# Antibody mutations against an archaeal winged helix-turn-helix domain-containing protein

Target sequence: MAEELKDRILKFLEDKRGQKFNIRAISKELGISYATCLKWVEVLIAENKIKVEDYGNIKLVWVEENERPSGEN

Starting Fv, numbered sequentially along the heavy chain (HC) and light chain (LC): VH: QVQLQESGPGLVEPSGTLSLTCAVSGGSISDGDIWTWVRQTPGTGLEWIGEIWSLDKTDYNPSLKSRVTISVDKSKNQFSLKLSSVIAADTAAYYCAREPNGLVFYDYWGQGTLVTVSS VL: DIQMTQSPSSLSASVGDRVSITCRASQNINNVLNWYQQKPGKAPKLLINAASNLQSGVPSRVSGSGSGTDFTLTISSLQSEDFATYYCQQYADNPWTFGQGTKVEIK

Predicted structure:
């Protein structure tokens, strides 16, 4: 339930590696409430799974490009 | 800077359709912003009606969703509200507003236009 | 829907007074709350976003605080231009809802 939403947010960002998104855009793309999206994005930031740039009234978040996939091939 | 101005008939018959247009000047309707309709009555206060972004993606207040359509005319730099099957409770001042993408507030509002549903 | 309840519905005050307006959400909304000011015949004007972030051009005598369900707008020394109606708005979930308003009137 709630953890599924965190995983959906992370998956969305991983599918778009290197692209920066604000919270409002993520919430609209995934069809989830703004507050839920913000909550799990902040958790993902705290877990060091995503990056953030804070411009005061707007936060941009993304997943960095990986140098090598862990699964190889 | 950016200015928004509502226009449309101020009187609508019961069961009719309320139809308003918001003209945007000093800027353009862009894919990044969210264009919003809000209404206000002394009794119910401010009520979010719905919004449109990316020219054609919409979200509506569930209490109104069966009766509301918001659309954009990019060539005229305008967006519109239609509310069908109106009743006396739809009498309100109607505002259009802009939410800059990612900011979650309305930085520019129209002056508002009163629409009365004659009973 | 998330209900937003403002208190008081109106108040009378003099220039120089400290006034506080409260807003309570029916559920936890963290800090995802805006405050607007509205003068007669005018559209609302944003004062504060995210509960406490003062907008550019808003005087420093205006401040916001709170998190969770209880929020406060404070005007530390009321000026003549502050007589208006104030609204909170949650943006945590659809539909975005407003408080009923607090009218600040001259005593």
């Amino acid at each position: 339930m709630a953890e599924e939403l965190k995983d959906r947010i992370l998956k969305f960002l991983e599918d778009k590696r290197g692209q920066k998104f604000n919270i409002r855009a993520i919430s609209k793309e995934l069809g989830i409430s703004y507050a839920t999206c913000l909550k799990w994005v902040e958790v993902l930031i705290a877990e060091n799974k995503i990056k953030v740039e804070d411009y005061g009234n707007i936060k941009l978040v993304w997943v960095e490009e990986n140098e090598r996939p862990s699964g190889e091939n | 800077q950016v200015q928004l101005q509502e226009s449309g008939p101020g009187l609508v018959e019961p069961s009719g359709t309320l139809s308003l247009t918001c003209a945007v000047s000093g800027g353009s309707i862009s894919d990044g912003d969210i264009w919003t309709w809000v209404r206000q009555t002394p009794g119910t206060g401010l009520e979010w009606i719905g919004e449109i972004w990316s020219l054609d993606k919409t979200d509506y207040n569930p209490s109104l969703k069966s009766r509301v359509t918001i659309s954009v005319d990019k060539s005229k730099n305008q967006f519109s509200l239609k509310l069908s099957s109106v009743i006396a409770a739809d009498t309100a001042a109607y505002y259009c507003a802009r939410e800059p993408n990612g900011l979650v507030f309305y930085d520019y509002w129209g002056q508002g236009t009163l629409v009365t549903v004659s009973s | 829907d998330i209900q937003m309840t403002q208190s008081p519905s109106s108040l009378s005050a003099s220039v120089g007074d400290r006034v506080s307006i409260t807003c309570r959400a029916s559920q936890n909304i963290n800090n995802v709350l805006n405050w607007y000011q509205q003068k007669p015949g005018k559209a609302p004007k944003l004062l504060i976003n995210a509960a406490s972030n003062l907008q550019s051009g808003v005087p420093s005598r205006v401040s916001g605080s709170g998190s969770g369900t209880d929020f406060t707008l404070t005007i530390s020394s009321l000026q003549s231009e502050d007589f208006a109606t104030y609204y909170c708005q949650q943006y945590a979930d659809n539909p975005w809802t407003f408080g009923q308003g607090t009218k600040v009137e001259i005593k």

All structures and effects below were computed, and none was confirmed by experiment.

## 1. HC S54N + LC N94D

HC S54N + LC N94D was predicted to bind much more tightly than the starting design and became the baseline. HC position 54, in CDR-H2, made no lasting target contact before or after. In CDR-L3, LC D94 grazed target R24, which the asparagine had not, and HC N101 gained a hydrogen bond to target N22. Negative charge near an arginine plausibly helped, but neither mutation was tested alone.

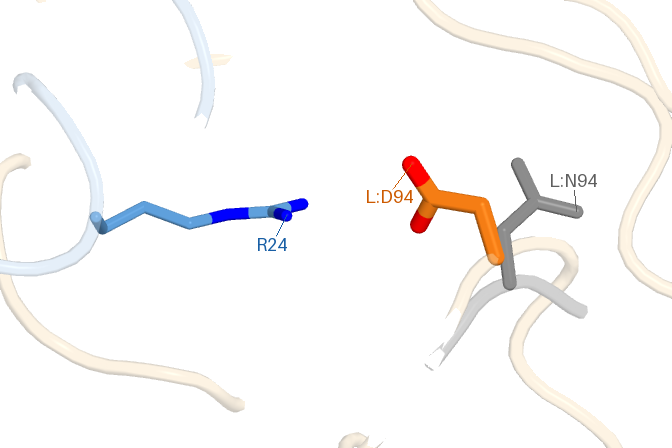
LC N94D near target R24, with the old side chain in gray, the new one in orange and target residues in blue. The close-ups each come from a single predicted structure, whose polar contacts are dashed; the discussion ignores those that don't recur across predictions.

## 2. LC Y91I + LC W96H

Predicted affinity was far lower with LC Y91I + LC W96H. These CDR-L3 aromatics had rested against target Y34 and R24, respectively. The isoleucine only brushed those residues, while the histidine hydrogen-bonded to target R24. HC L103 lost its packing on target N57, and the bond from HC N101 to target N22 became a backbone one. A polar contact apparently could not replace broad aromatic surfaces.

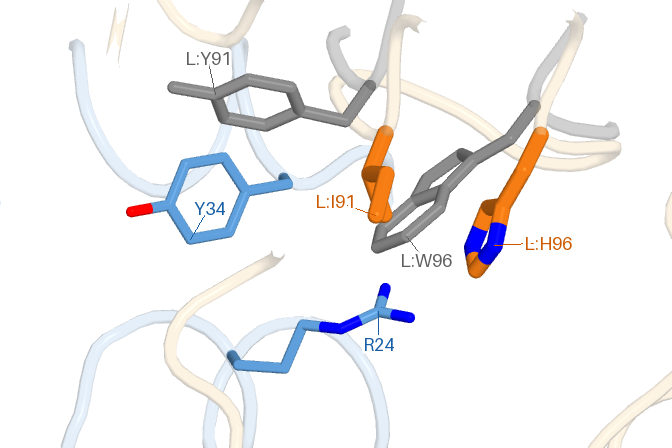
LC Y91I + LC W96H with target R24 and Y34.

## 3. HC D31S + HC F105Y

HC D31S + HC F105Y was expected to enhance affinity, and both mutations joined the baseline. Neither position, in CDR-H1 and CDR-H3 respectively, touched the target consistently before or after, so the contacts did not explain the gain.

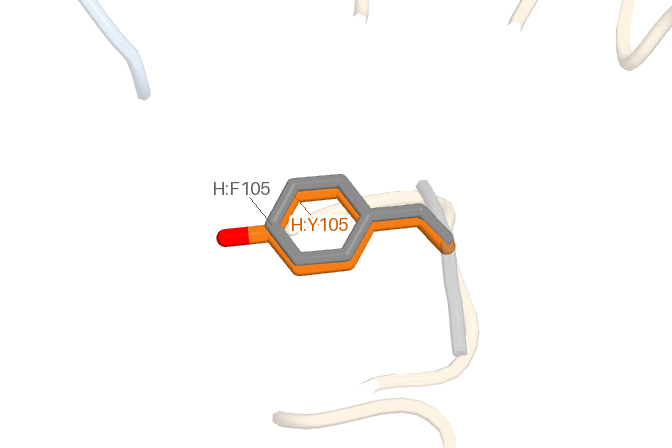
HC F105Y, with no target residue close enough to be drawn.

## 4. LC A92F + LC D93S

LC A92F + LC D93S was predicted to destabilize the complex severely. In the baseline's CDR-L3, LC A92 formed backbone-to-backbone hydrogen bonds with target Y34 and A35, and LC D93 lay against target S33. The variant could not be placed reliably on the target. A phenyl ring may have obstructed the close approach of the backbones, though the serine could also have contributed.

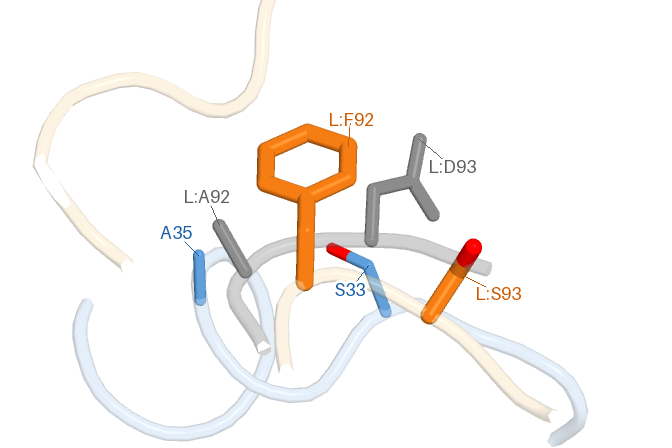
LC A92F + LC D93S with target S33 and A35.

## 5. HC I34F

On its own, HC I34F was predicted to bind much more weakly. The CDR-H1 isoleucine had packed against target R24; the phenylalanine reached target K28 as well, and LC D94 gained a salt bridge to that lysine. However, HC N101 again traded its hydrogen bond to target N22 for a backbone one. The larger ring may have shifted the fit enough to outweigh the added contacts.

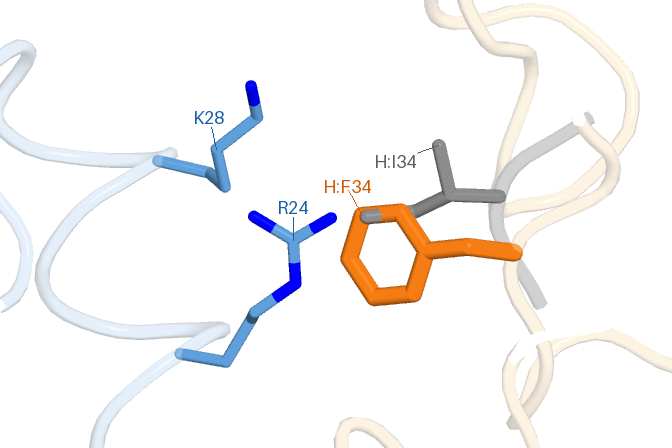
HC I34F beside target R24 and K28.

## 6. HC G102S

HC G102S was expected to reduce affinity sharply. This CDR-H3 glycine had lightly touched target N22, R24, N57 and I58. Serine made a backbone hydrogen bond to target N22 and packed against R24, but HC L103 lost target N57, and HC N101 switched to a backbone bond with target N22. The loop probably needed glycine's small size or conformational freedom to seat its neighbors.

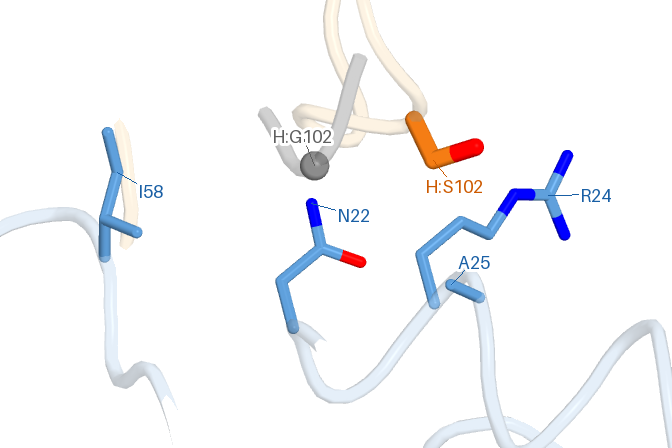
HC G102S among target N22, R24, A25 and I58.

## 7. HC G102Q + LC Y91H

With HC G102Q + LC Y91H, predicted affinity fell steeply. No dependable binding arrangement emerged, so the new contacts were unknown. Glutamine put a long side chain at the glycine site near target N22 and R24, and histidine offered a smaller, more polar ring than the tyrosine that had met target Y34. Either could have caused the loss.

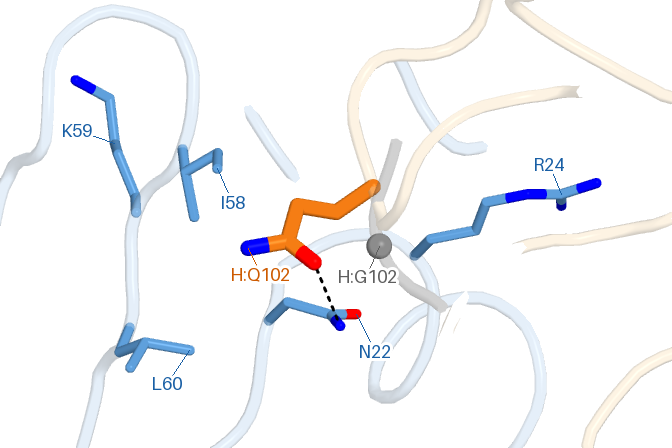
HC G102Q with target N22, R24, I58, K59 and L60.

## 8. HC N101Q + LC Y91D

HC N101Q + LC Y91D was predicted to destabilize the complex greatly. In CDR-H3, the asparagine's hydrogen bond to target N22 gave way to glancing glutamine contacts with target N22 and I58, suggesting that the extra methylene misplaced the amide. The aspartate kept little of the tyrosine's packing against target Y34. Both sites lost contact, and their shares could not be separated.

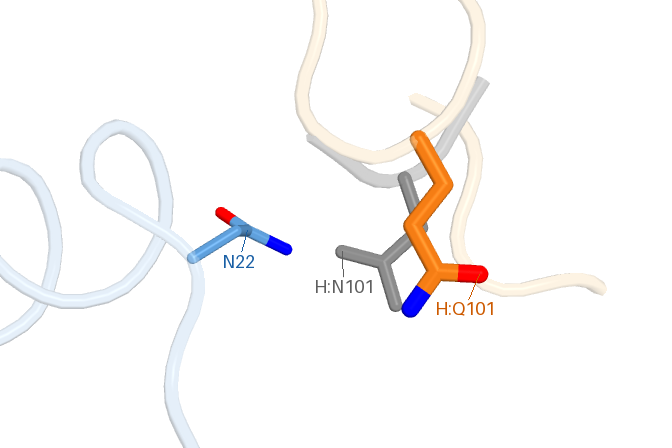
HC N101Q near target N22.

## 9. LC Y91I + LC A92W

Much weaker binding was predicted for LC Y91I + LC A92W. The model found no convincing placement for the variant. The pair removed the ring that had packed against target Y34 and added a bulky indole where the CDR-L3 backbone had bonded to target Y34 and A35, plausibly spoiling both interactions.

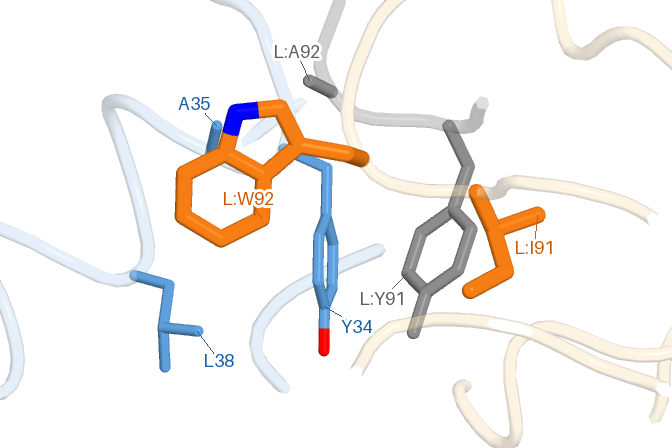
LC Y91I + LC A92W with target Y34, A35 and L38.

## 10. HC I34W + HC L103H

HC I34W + HC L103H was expected to reduce affinity substantially. As in step 5, the aromatic at HC position 34 contacted target K28 in addition to R24, and LC D94 formed a salt bridge with target K28. In CDR-H3, the leucine had packed against target N57 and I58; histidine kept the I58 contact and hydrogen-bonded to N57. These contacts offered no clear reason for the loss, although the result echoed HC I34F.

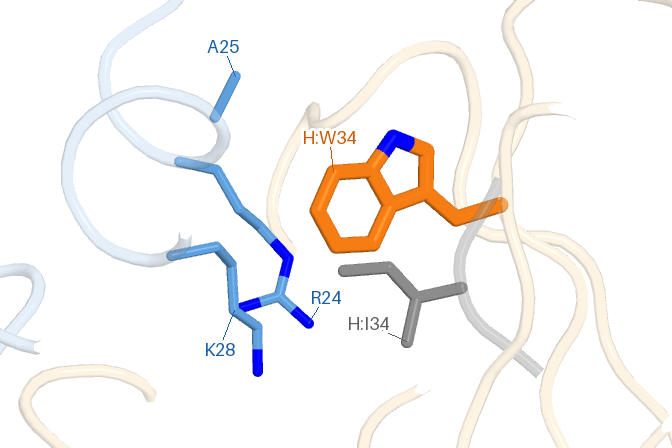
HC I34W beside target R24, A25 and K28.

## 11. LC D93F

Predicted affinity was lower with LC D93F. The aspartate had packed against target S33, and the phenylalanine extended that contact to target A35. The extra surface brought no net benefit, perhaps because a small acidic side chain better suited this spot beside a serine hydroxyl and the start of a helix.

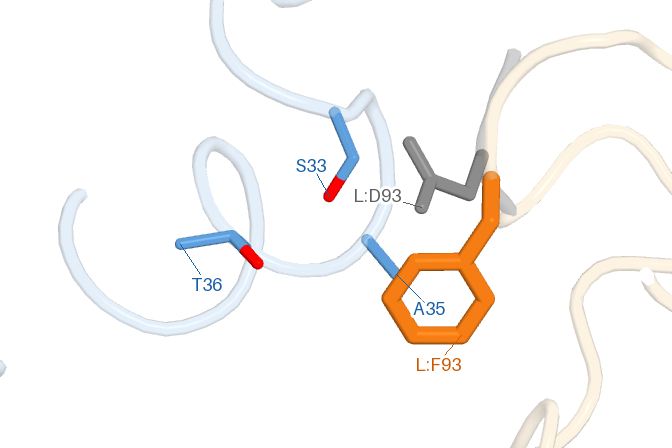
LC D93F with target S33, A35 and T36.

## 12. LC V32L

LC V32L was predicted to stabilize the complex and was carried into the baseline. The CDR-L1 valine had packed against target Y34 alone, whereas leucine also reached target A35. One more carbon probably filled space along this hydrophobic helix surface without disturbing nearby contacts.

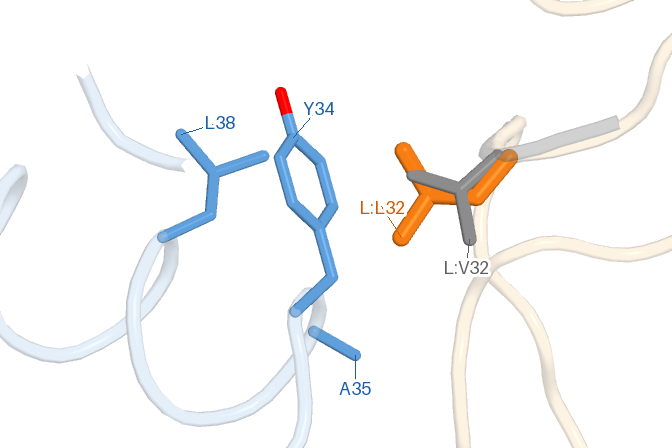
LC V32L with target Y34, A35 and L38.

## 13. HC G102S + LC A92L

HC G102S + LC A92L was predicted to bind far more weakly than the updated baseline. Its position on the target was uncertain. The serine had already been costly alone in step 6, so this result could not show whether leucine also disrupted the backbone bonds to target Y34 and A35.

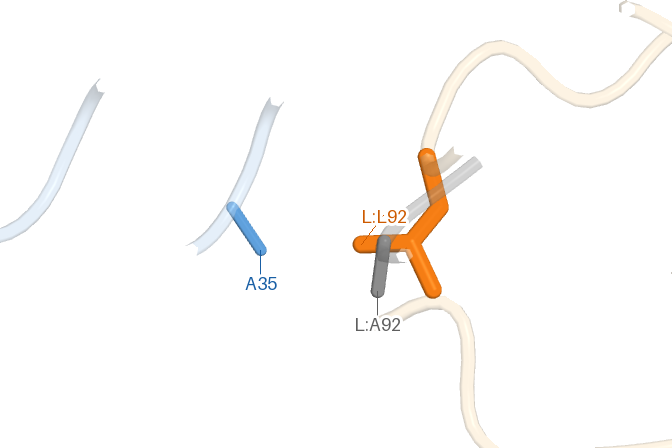
LC A92L near target A35.

## 14. LC A92I + LC W96P

A large drop in affinity was expected from LC A92I + LC W96P. No reliable bound structure was obtained. Isoleucine added a branched side chain beside the backbone bonds to target Y34 and A35, while proline removed the indole that had covered target R24. Both could have distorted CDR-L3.

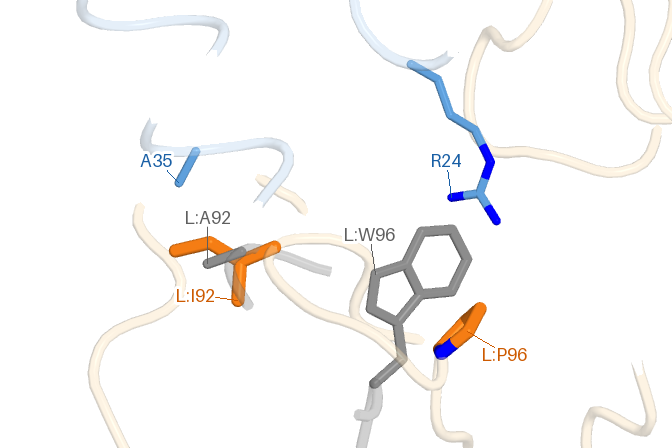
LC A92I + LC W96P with target R24 and A35.

## 15. HC G102Y + HC V104D

HC G102Y + HC V104D was predicted to destabilize the complex strongly. This variant also lacked a trustworthy placement. Tyrosine may have crowded the glycine site, and aspartate put a charge where the CDR-H3 valine had packed against target R24 and Y34. Any attraction to the arginine was apparently insufficient.

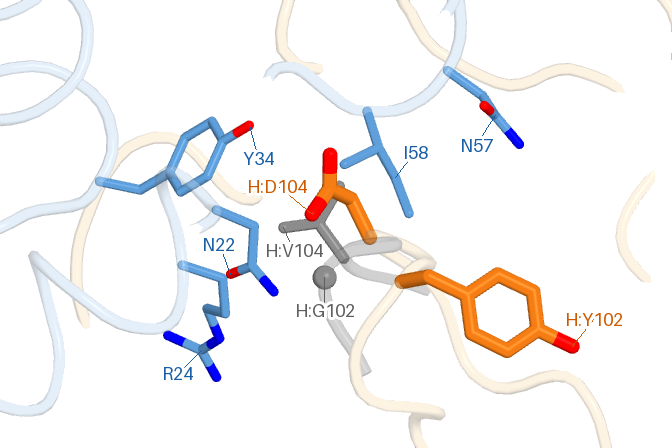
HC G102Y + HC V104D, laid onto the earlier design's pose, with target N22, R24, Y34, N57 and I58.

## Final design

The best design came from step 12 and carried HC D31S + HC S54N + HC F105Y + LC V32L + LC N94D. Its interface was modelled with confidence, and its predicted affinity was far higher than at the start.

Final sequence: VH: QVQLQESGPGLVEPSGTLSLTCAVSGGSISSGDIWTWVRQTPGTGLEWIGEIWNLDKTDYNPSLKSRVTISVDKSKNQFSLKLSSVIAADTAAYYCAREPNGLVYYDYWGQGTLVTVSS VL: DIQMTQSPSSLSASVGDRVSITCRASQNINNLLNWYQQKPGKAPKLLINAASNLQSGVPSRVSGSGSGTDFTLTISSLQSEDFATYYCQQYADDPWTFGQGTKVEIK

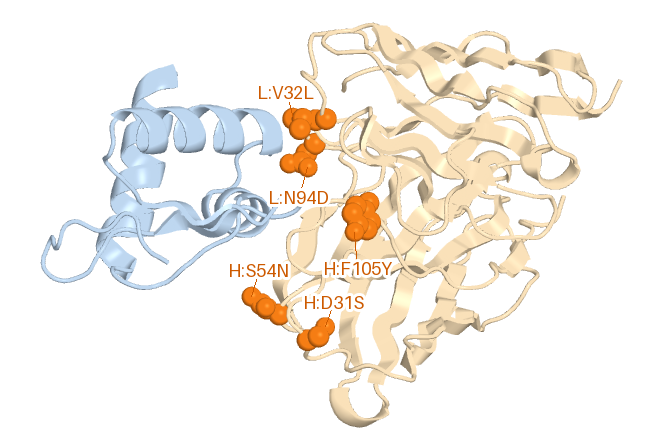
The final complex, with the target in pale blue, the binder in pale orange and side chains that differ from the start as orange spheres.

## What the predictions favored

Target R24 and K28 were met by acids alongside nonpolar packing. HC E51 formed salt bridges with both, HC E99 with the arginine and HC D59 with the lysine. HC I34 packed against both, HC V104 and LC W96 against the arginine, and HC W53 against the lysine. These acids and HC W53 were never varied, so their importance was inferred from structure.

Around target S33, Y34 and A35, the predictions favored leucine at LC 32, tyrosine at LC 91, aspartate at LC 93, and a small LC A92 bonded through its backbone. Near target N22, N57 and I58, they favored a hydrogen-bonding HC N101, glycine at HC 102 and a nonpolar HC L103.

The clearest changes to avoid were aromatics at HC 34 or LC 93 and any side chain at HC 102. Enlarging LC A92 or replacing LC Y91 or LC W96 also always lowered predicted affinity, though only in paired mutations. Added contacts often accompanied weaker predicted binding, and the only gain traced to a single mutation came from a modest aliphatic extension toward target A35.